The target was the homeodomain-like domain-containing protein from Streptosporangium.

Target sequence: MTEPERVPFLVPDHVTQLIREHLVCITEIAERTQVTKQAVSQWVDRYPEFADLIVVELGRGPLFWWPQVQALLAELGVPNRKAAEAQKKRHGRQGARS

Starting nanobody, numbered sequentially along the chain: EVQLVESGGGLVEAGGSLRLSCVASGLTRRIIIMAWFRQVPGQEREFVSHIIWELDVTYYADSVKGRFTISRDNAKNAMYLQMNELKPDDTAVYYCAAATFLSLFVLSPSGYEFWGQGTQVTVSS

This is the structural model for those sequences.
């Protein structure tokens, strides 16, 4: 009664979906924050707190957990804090999004 | 490094309740998921529940669903397990676990990097 069985992958669907949505590379961070990949790479080099958020290193670069990156970017005031503040003064408050 | 310390275990009569706590310290900014496992001597650690830290997404083993509630307090870097309607079969050492990545093995001990030393829960009939 010890036949090997193919064990179906039983990870709850919510885990797979969260990984797909929130595990991001530098390119995807750049796209979400509307900056260049080089700018994101410089953030990782410049801010030790950013480097601390690397989840895993791959041959093509580091991966991050987006909710942690998003919180850190807000704390650090990047990207382009001064330009964002100037734009906010001209256009007032942006509409709420959830 | 992340350090985890469990508390709140003890002896309780069947049908009773206990609340376990796990306090995380160290490099806690990197934690993505925390979990509770339990172990009876001579058996492998059994998944009880986990919570995706920043998103408050929870999941429970079928054996505890509806009776146990996992929660967190981000300000205290703490995770809790409210255990209601306890049964003798819930008797075990309960371990807090954490990981800085979200693997496909989150229902297995191999999905977690950091562990507390455990707290004993004993449910008498």
């Amino acid at each position: 009664m010890t036949e090997p069985e193919r064990v179906p992958f039983l990870v709850p669907d919510h885990v797979t979906q969260l990984i797909r949505e929130h595990l991001v590379c530098i390119t995807e961070i750049a796209e979400r924050t509307q900056v260049t990949k080089q700018a994101v790479s410089q953030w990782v080099d410049r801010y030790p707190e950013f480097a601390d958020l690397i989840v895993v290193e791959l041959g093509r670069g580091p991966l991050f957990w987006w909710p942690q990156v998003q919180a850190l970017l807000a704390e650090l005031g990047v990207p382009n804090r001064k330009a964002a503040e100037a734009q906010k003064k001209r256009h007032g408050r942006q509409g709420a999004r959830s | 490094e992340v350090q985890l310390v469990e508390s709140g275990g003890g002896l309780v009569e069947a049908g009773g309740s206990l609340r376990l706590s796990c306090v995380a310290s160290g490099l806690t900014r990197r934690i993505i998921i925390m979990a509770w496992f339990r172990q009876v001597p001579g058996q492998e650690r059994e998944f009880v529940s986990h919570i995706i830290w920043e998103l408050d997404v929870t999941y429970y083993a079928d054996s505890v669903k509806g009776r146990f509630t996992i929660s967190r307090d981000n300000a205290k870097n703490a995770m809790y397990l409210q255990m209601n309607e306890l049964k003798p079969d819930d008797t075990a050492v309960y371990y807090c676990a954490a990981a800085t990545f979200l693997s496909l093995f989150v229902l297995s001990p191999s999905g977690y990097e950091f562990w507390g030393q455990g707290t004993q829960v004993t449910v008498s009939s």

All structures and binding outcomes here were computed predictions, and none was measured.

The first variant combined Arg30Glu in CDR1 with Leu104Phe and Leu107Arg in CDR3, and gave a predicted loss. In the parent sequence, Arg30 lay against the target's Asp52 and hydrogen-bonded to the backbone of Asp52 and Ile54, while Leu104 and Leu107 rested on the target's Val11 and Pro12. The variant could not be placed reliably, so it had no new contacts to inspect. Putting one acid beside another was a plausible problem, but so was putting a charge on a nonpolar proline.

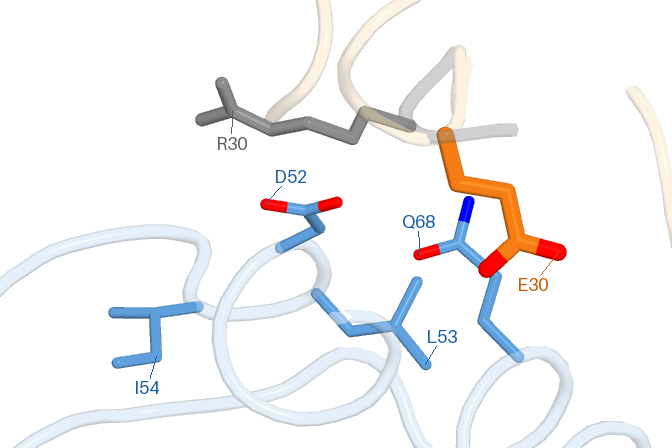
Arg30Glu overlaid on the parent's pose near target Asp52, Leu53, Ile54 and Gln68, with the old side chain in gray, the new one in orange and target residues in blue. Throughout, dashed lines are the polar contacts of just the one model drawn; some don't hold up in repeat predictions, and the text doesn't count them.

Arg30Val with Leu107Gln also came out as a predicted loss, again without a trustworthy pose. Valine could not supply arginine's side-chain hydrogen bonds, and glutamine offered the target's Pro12 a more polar neighbor than leucine. Either could have mattered.

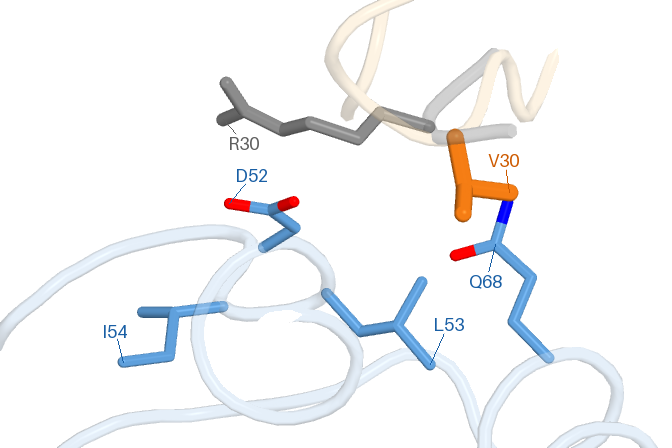
Arg30Val overlaid on the parent's pose beside target Asp52, Leu53, Ile54 and Gln68.

A predicted loss followed from Arg30Gln, Ile32Tyr and Leu107Trp together. CDR1's Ile32 had sat against the target's Trp65, and both it and Leu107 became much larger aromatics, while position 30 lost its charge. The binding mode was uncertain. Every variant so far had replaced both Arg30 and Leu107, so their contributions could not be separated.

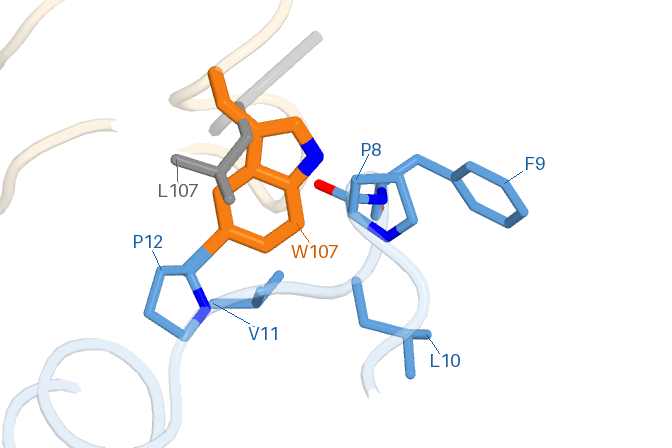
Leu107Trp with the target stretch from Pro8 to Pro12.

Leu107Ile alone left predicted binding about the same. Isoleucine kept the contact with the target's Pro12 and reached Leu10, and the binder's Val106 also met Pro12. This loop apparently accepted either aliphatic shape, but the added contacts brought no clear benefit, and the edit was not kept.

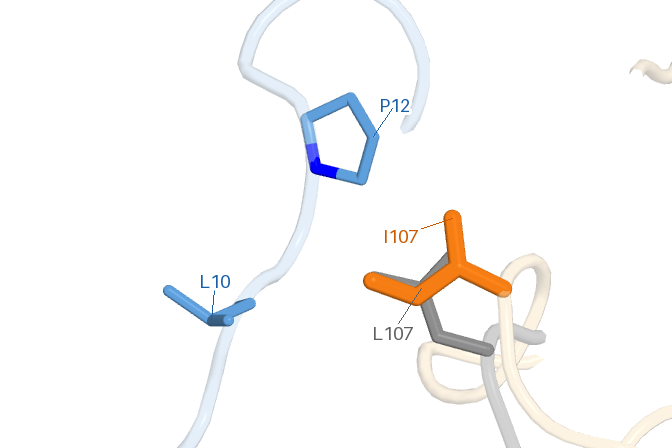
Leu107Ile next to target Leu10 and Pro12.

The next variant carried Ile52Arg in CDR2 plus Thr100Ser and Leu102Phe in CDR3, and the result was a predicted loss. Ile52 had touched the target's Leu18, Leu102 had lain among Val15, Ile19 and Trp65, and Thr100 had only grazed Val55. No dependable pose emerged. A charge on that hydrophobic surface could have been costly, as could a rigid ring in the space leucine had filled.

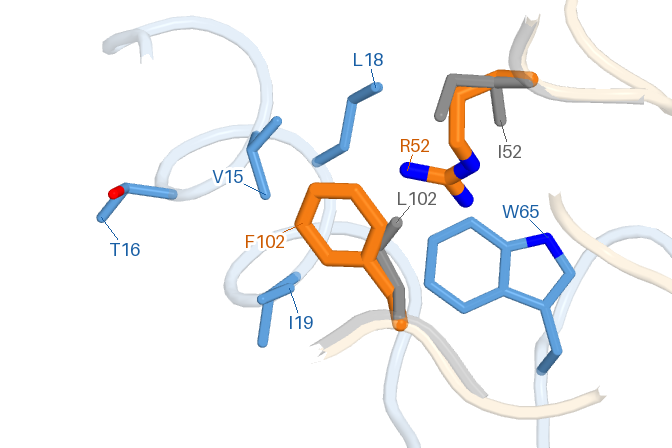
Leu102Phe and Ile52Arg overlaid on the parent's pose, with target Val15, Thr16, Leu18, Ile19 and Trp65.

Leu104Ile made no appreciable difference to the prediction. Both side chains contacted the target's Val11, although the binder's Val106 lost its contact with Val15. Moving the branch point of this CDR3 side chain seemed tolerable, and the parent sequence stayed as it was.

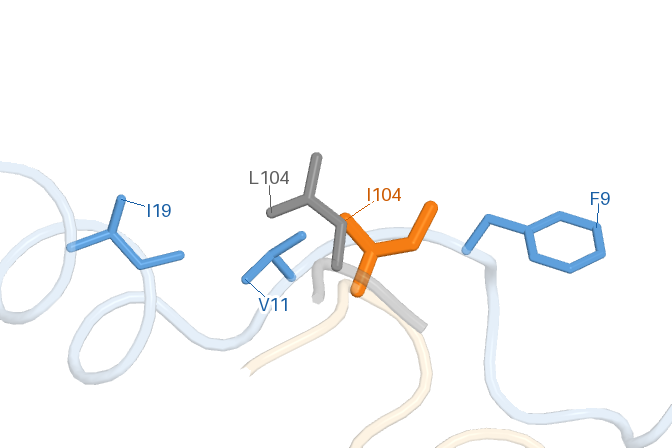
Leu104Ile among target Phe9, Val11 and Ile19.

Glu54Leu in CDR2, together with Phe105Glu in CDR3, produced a predicted gain. Glu54 had rested on the target's Pro67, and leucine covered both Pro67 and Gln68 at the start of that helix. A nonpolar side chain plausibly suited the proline ring better than a carboxylate. Position 105 had no consistent target contact before or after, so the contacts pointed toward Leu54, though neither edit was tested alone. Both entered the parent sequence.

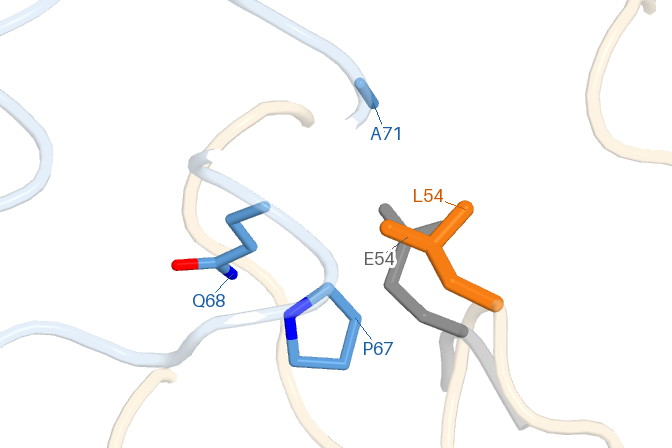
Glu54Leu beside target Pro67, Gln68 and Ala71.

Combining Ile32Arg, Tyr59Asn and Leu107Ile led to a large predicted loss, with no reliable placement on the target. Leu107Ile had been harmless in the earlier background, which cast suspicion on the other edits. Arginine replaced a compact hydrophobic partner for the target's Trp65, and asparagine removed the CDR2 ring that had lain against Pro12 and His14 in the starting design.

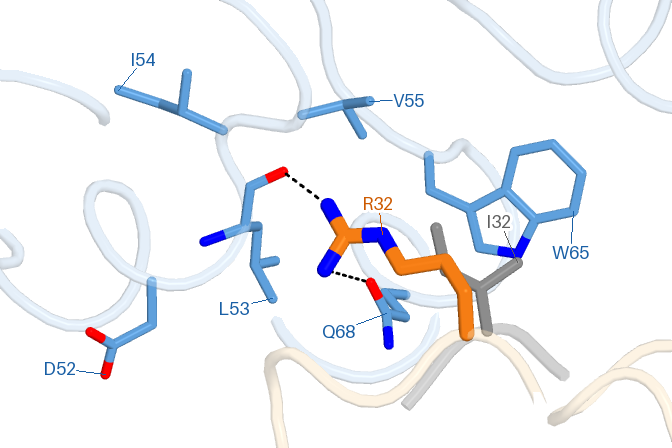
Ile32Arg with target Asp52 through Val55, Trp65 and Gln68.

Ile31Leu, Leu54Asp and Val106Ala, one edit in each CDR, amounted to a predicted loss. Ile31 had hydrogen-bonded through its backbone to the target's Gln68, which Leu31 only brushed. Asp54 kept Pro67 but lost Gln68, while Ala106 settled on Val15, a residue that valine had only skimmed. The binder's Leu104 picked up Ile19.

The effects also reached the binder's unedited Arg29. It gained a hydrogen bond to the backbone of the target's Asp52, but gave up its contact with Leu53, its backbone hydrogen bond to Gln68 and its salt bridge with Glu75. A loosened CDR1 was a reasonable explanation, without any single edit being identifiable as the cause.

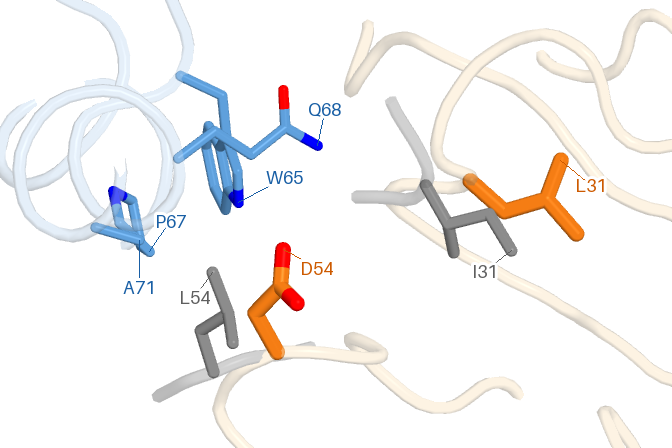
Leu54Asp and Ile31Leu near target Trp65, Pro67, Gln68 and Ala71.

Ile52Trp, made on its own, delivered a predicted gain. Isoleucine had reached only the target's Leu18, whereas tryptophan spanned Val15, Leu18 and Trp65. The binder's Leu102 exchanged its Val15 contact for one with Leu23. The broad indole ring probably covered more of the hydrophobic surface between the helix and Trp65, a reading also consistent with the earlier loss when arginine was here. Trp52 was carried forward.

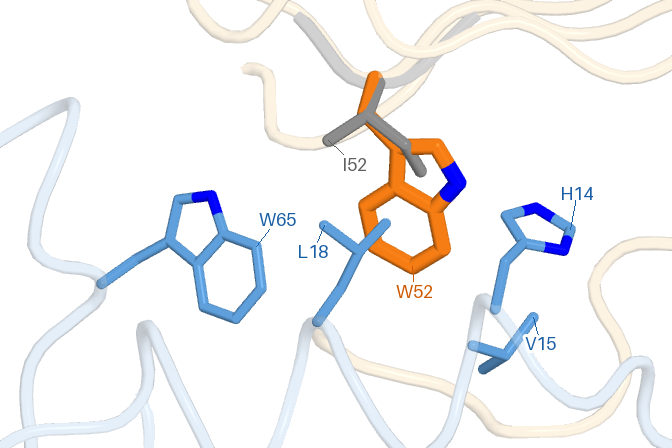
Ile52Trp with target His14, Val15, Leu18 and Trp65.

With Asp56Gly in CDR2 and Phe101Leu and Glu113Asp in CDR3, predicted binding was essentially unchanged. None of the original residues had held a steady target contact. Afterward, Leu101 just grazed the target's Val55, and the binder's Leu55 gained a contact with Leu18. These seemed to be peripheral changes in this background, and the variant was set aside.

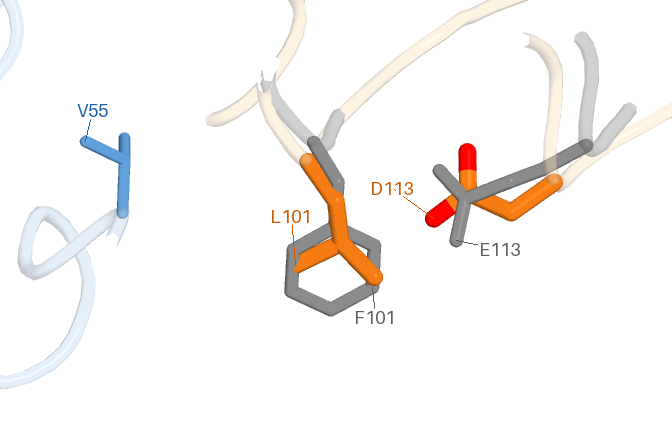
Phe101Leu and Glu113Asp, shown with target Val55.

Arg29Phe in CDR1 paired with His50Arg in CDR2 caused a large predicted loss. Arg29 had lain along the target's Glu49 and Leu53, formed a salt bridge with Glu75 and bonded through its backbone to Gln68. His50 had hydrogen-bonded to the target's His14. Phenylalanine could not pair with an acid, and arginine at 50 may have been too long for the space, but the pose was too uncertain to check either idea.

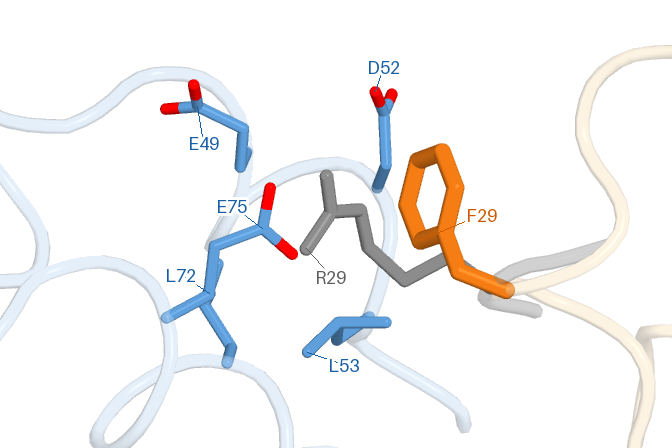
Arg29Phe near target Glu49, Asp52, Leu53, Leu72 and Glu75.

A variant with Phe101Leu, Leu102Gln and Leu107Tyr, all in CDR3, scored a predicted gain. Leu101, at a position that had lacked steady contact, now lay against the target's Ile19 and Trp65. Leu102 had covered those residues and Leu23, and its glutamine replacement instead hydrogen-bonded to the backbone of Val55. Tyr107 kept leucine's contact with Pro12 and also leaned on His14 and hydrogen-bonded to it.

Elsewhere, the binder's Leu104 gained Ile19, Ile32 gained Gln68, and Arg30 rested against Asp52 instead of bonding to its backbone. The binder's His50 lost its bond to His14, and Val57 slipped away from Leu18. Phe101Leu had done little in its earlier combination, so the edits may have cooperated, with Leu101 taking over the hydrophobic role that position 102 vacated. All three joined the parent sequence.

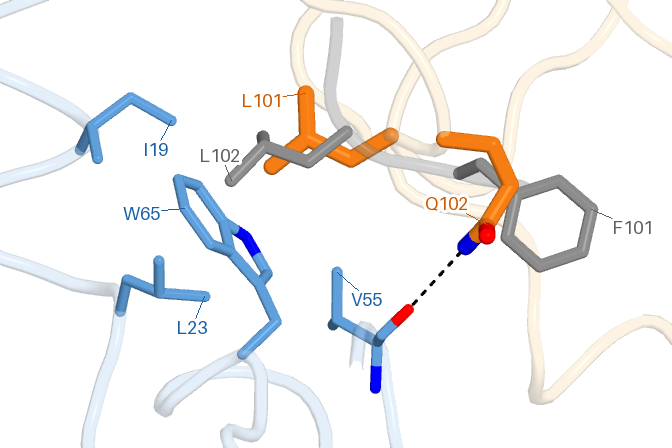
Leu102Gln and Phe101Leu with target Ile19, Leu23, Val55 and Trp65.

Trp52Ile and Tyr107Leu restored two starting residues and brought a large predicted loss. The pose shifted. Ile52 still touched the target's Val15, Leu18 and Trp65, but Leu107 left Pro12 and His14 and only brushed Arg20. The binder's Arg30, Ile32 and Tyr59 lost their contacts with Asp52, Gln68 and His14, respectively. New ones, including framework Phe37 against the target's Phe9, evidently did not compensate. The two aromatics may have held the nanobody's orientation, since touching the same residues from position 52 was not enough.

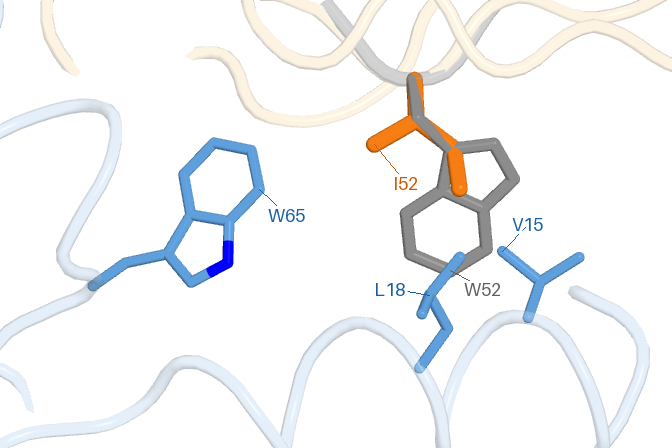
Trp52Ile with the parent binder overlaid on the new pose, beside target Val15, Leu18 and Trp65.

Val57Ala in CDR2 was neutral in the prediction. Valine had by then been only marginally in contact with the target's Leu18, and alanine had no steady partner. The binder's Glu105 gained a contact with Phe9. Position 57 appeared to contribute little, and valine stayed.

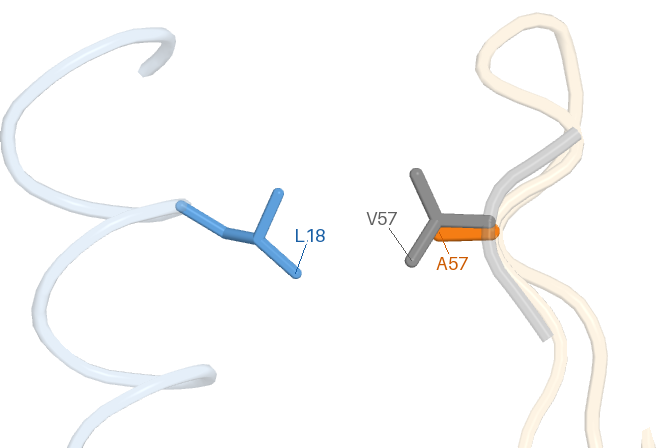
Val57Ala near target Leu18.

A large predicted loss came from Trp52Ile, Gln102Pro and Tyr107Leu, again with a shifted pose. Ile52 retained only the target's Leu18, and Leu107 had no consistent contact. Pro102 touched Ile19 and Val55 but could not donate glutamine's hydrogen bond, and the binder's Leu101 lost Ile19. CDR1 rearranged too, with Ile32 leaving Gln68 and Arg30 bonding to the Asp52 backbone. The two reversions had already been very costly without proline, so its own effect remained unclear.

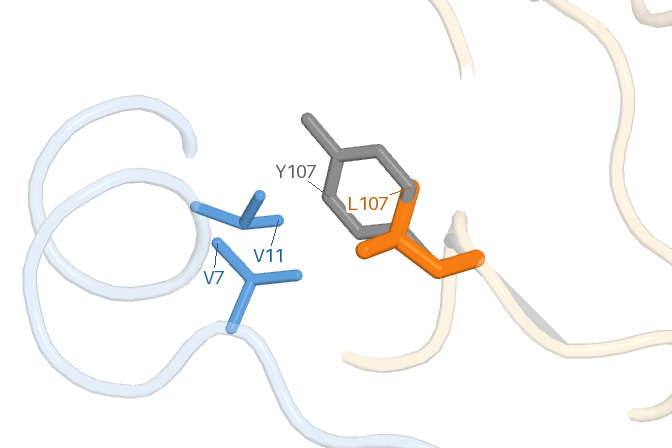
Tyr107Leu with the parent binder overlaid on the new pose, near target Val7 and Val11.

Leu27Ala and Arg29Lys in CDR1, with Tyr59Arg in CDR2, registered a predicted loss. Alanine dropped a faint contact with the target's Asp52. Lys29 preserved the Glu75 salt bridge and the backbone bond to Gln68, but lost arginine's contacts with Glu49, Leu53 and Leu72. Arg59 stayed against His14 and added a hydrogen bond to it, and the binder's Leu55 and Val57 reached Trp65 and Leu18. Charge alone might not have replaced arginine's broader coverage at 29, although the accompanying edits left that open.

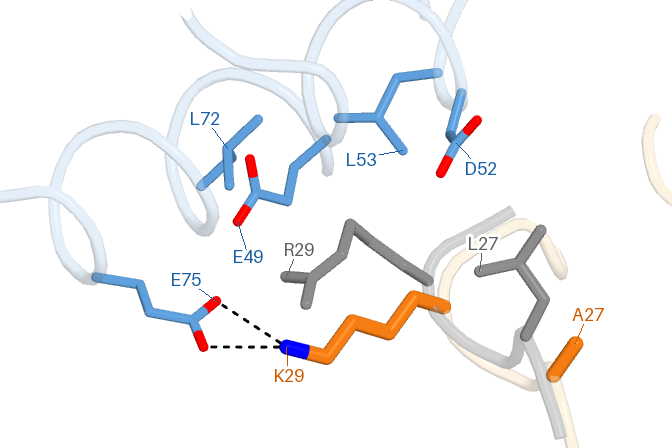
Arg29Lys and Leu27Ala with target Glu49, Asp52, Leu53, Leu72 and Glu75.

Arg29Leu by itself resulted in a predicted loss. Leucine kept the contacts with the target's Leu53 and Leu72 and the backbone bond to Gln68, but lost Glu49 and the Glu75 salt bridge. Read alongside the lysine and phenylalanine variants, this suggested that the site favored both a positive tip and enough side chain to lie across the neighboring leucines. Arg29 was retained.

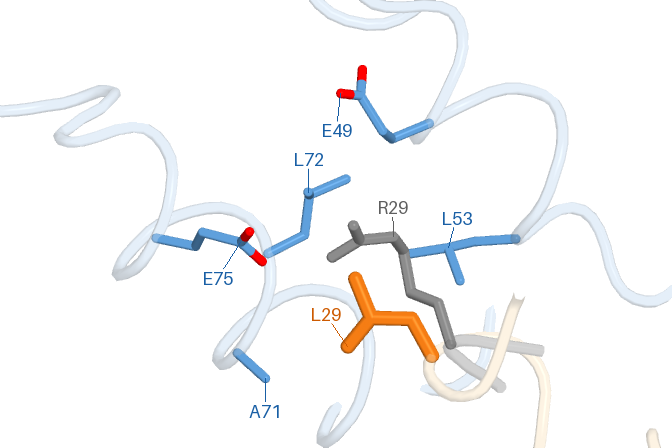
Arg29Leu among target Glu49, Leu53, Ala71, Leu72 and Glu75.

The best design overall carried Ile52Trp, Glu54Leu, Phe101Leu, Leu102Gln, Phe105Glu and Leu107Tyr. It showed a large predicted gain over the start, with a confidently modelled interface.

Final sequence: EVQLVESGGGLVEAGGSLRLSCVASGLTRRIIIMAWFRQVPGQEREFVSHIWWLLDVTYYADSVKGRFTISRDNAKNAMYLQMNELKPDDTAVYYCAAATLQSLEVYSPSGYEFWGQGTQVTVSS

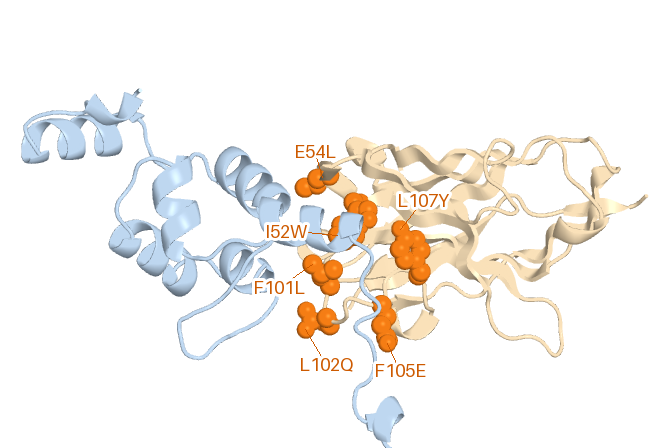
The final complex, with the target in pale blue, the binder in pale orange and side chains that differ from the start as orange spheres.

The predictions favored a hydrophobic center over the target's Val15, Leu18, Ile19 and Trp65, built from a large aromatic at binder position 52 and aliphatic side chains at 32, 101 and 104. Beside it, leucines at 54 and 55 covered the target's Pro67. Polar groups fitted where they had specific partners: Arg29 with the target's Glu75, Arg30 beside Asp52, the CDR1 backbone with Gln68, Gln102 with the Val55 backbone, and Tyr107 with His14, which Tyr59 also touched. The evidence was cleanest for Trp52 and Arg29, each tested by a single edit, while the other preferences rested on combined edits or modelled contacts.

The predictions argued against replacing Arg29 and against shrinking Trp52 and Tyr107 together. Less directly, they disfavored removing Arg30, placing arginine at 32 or 52, or putting an acid at 54 against the target's Pro67.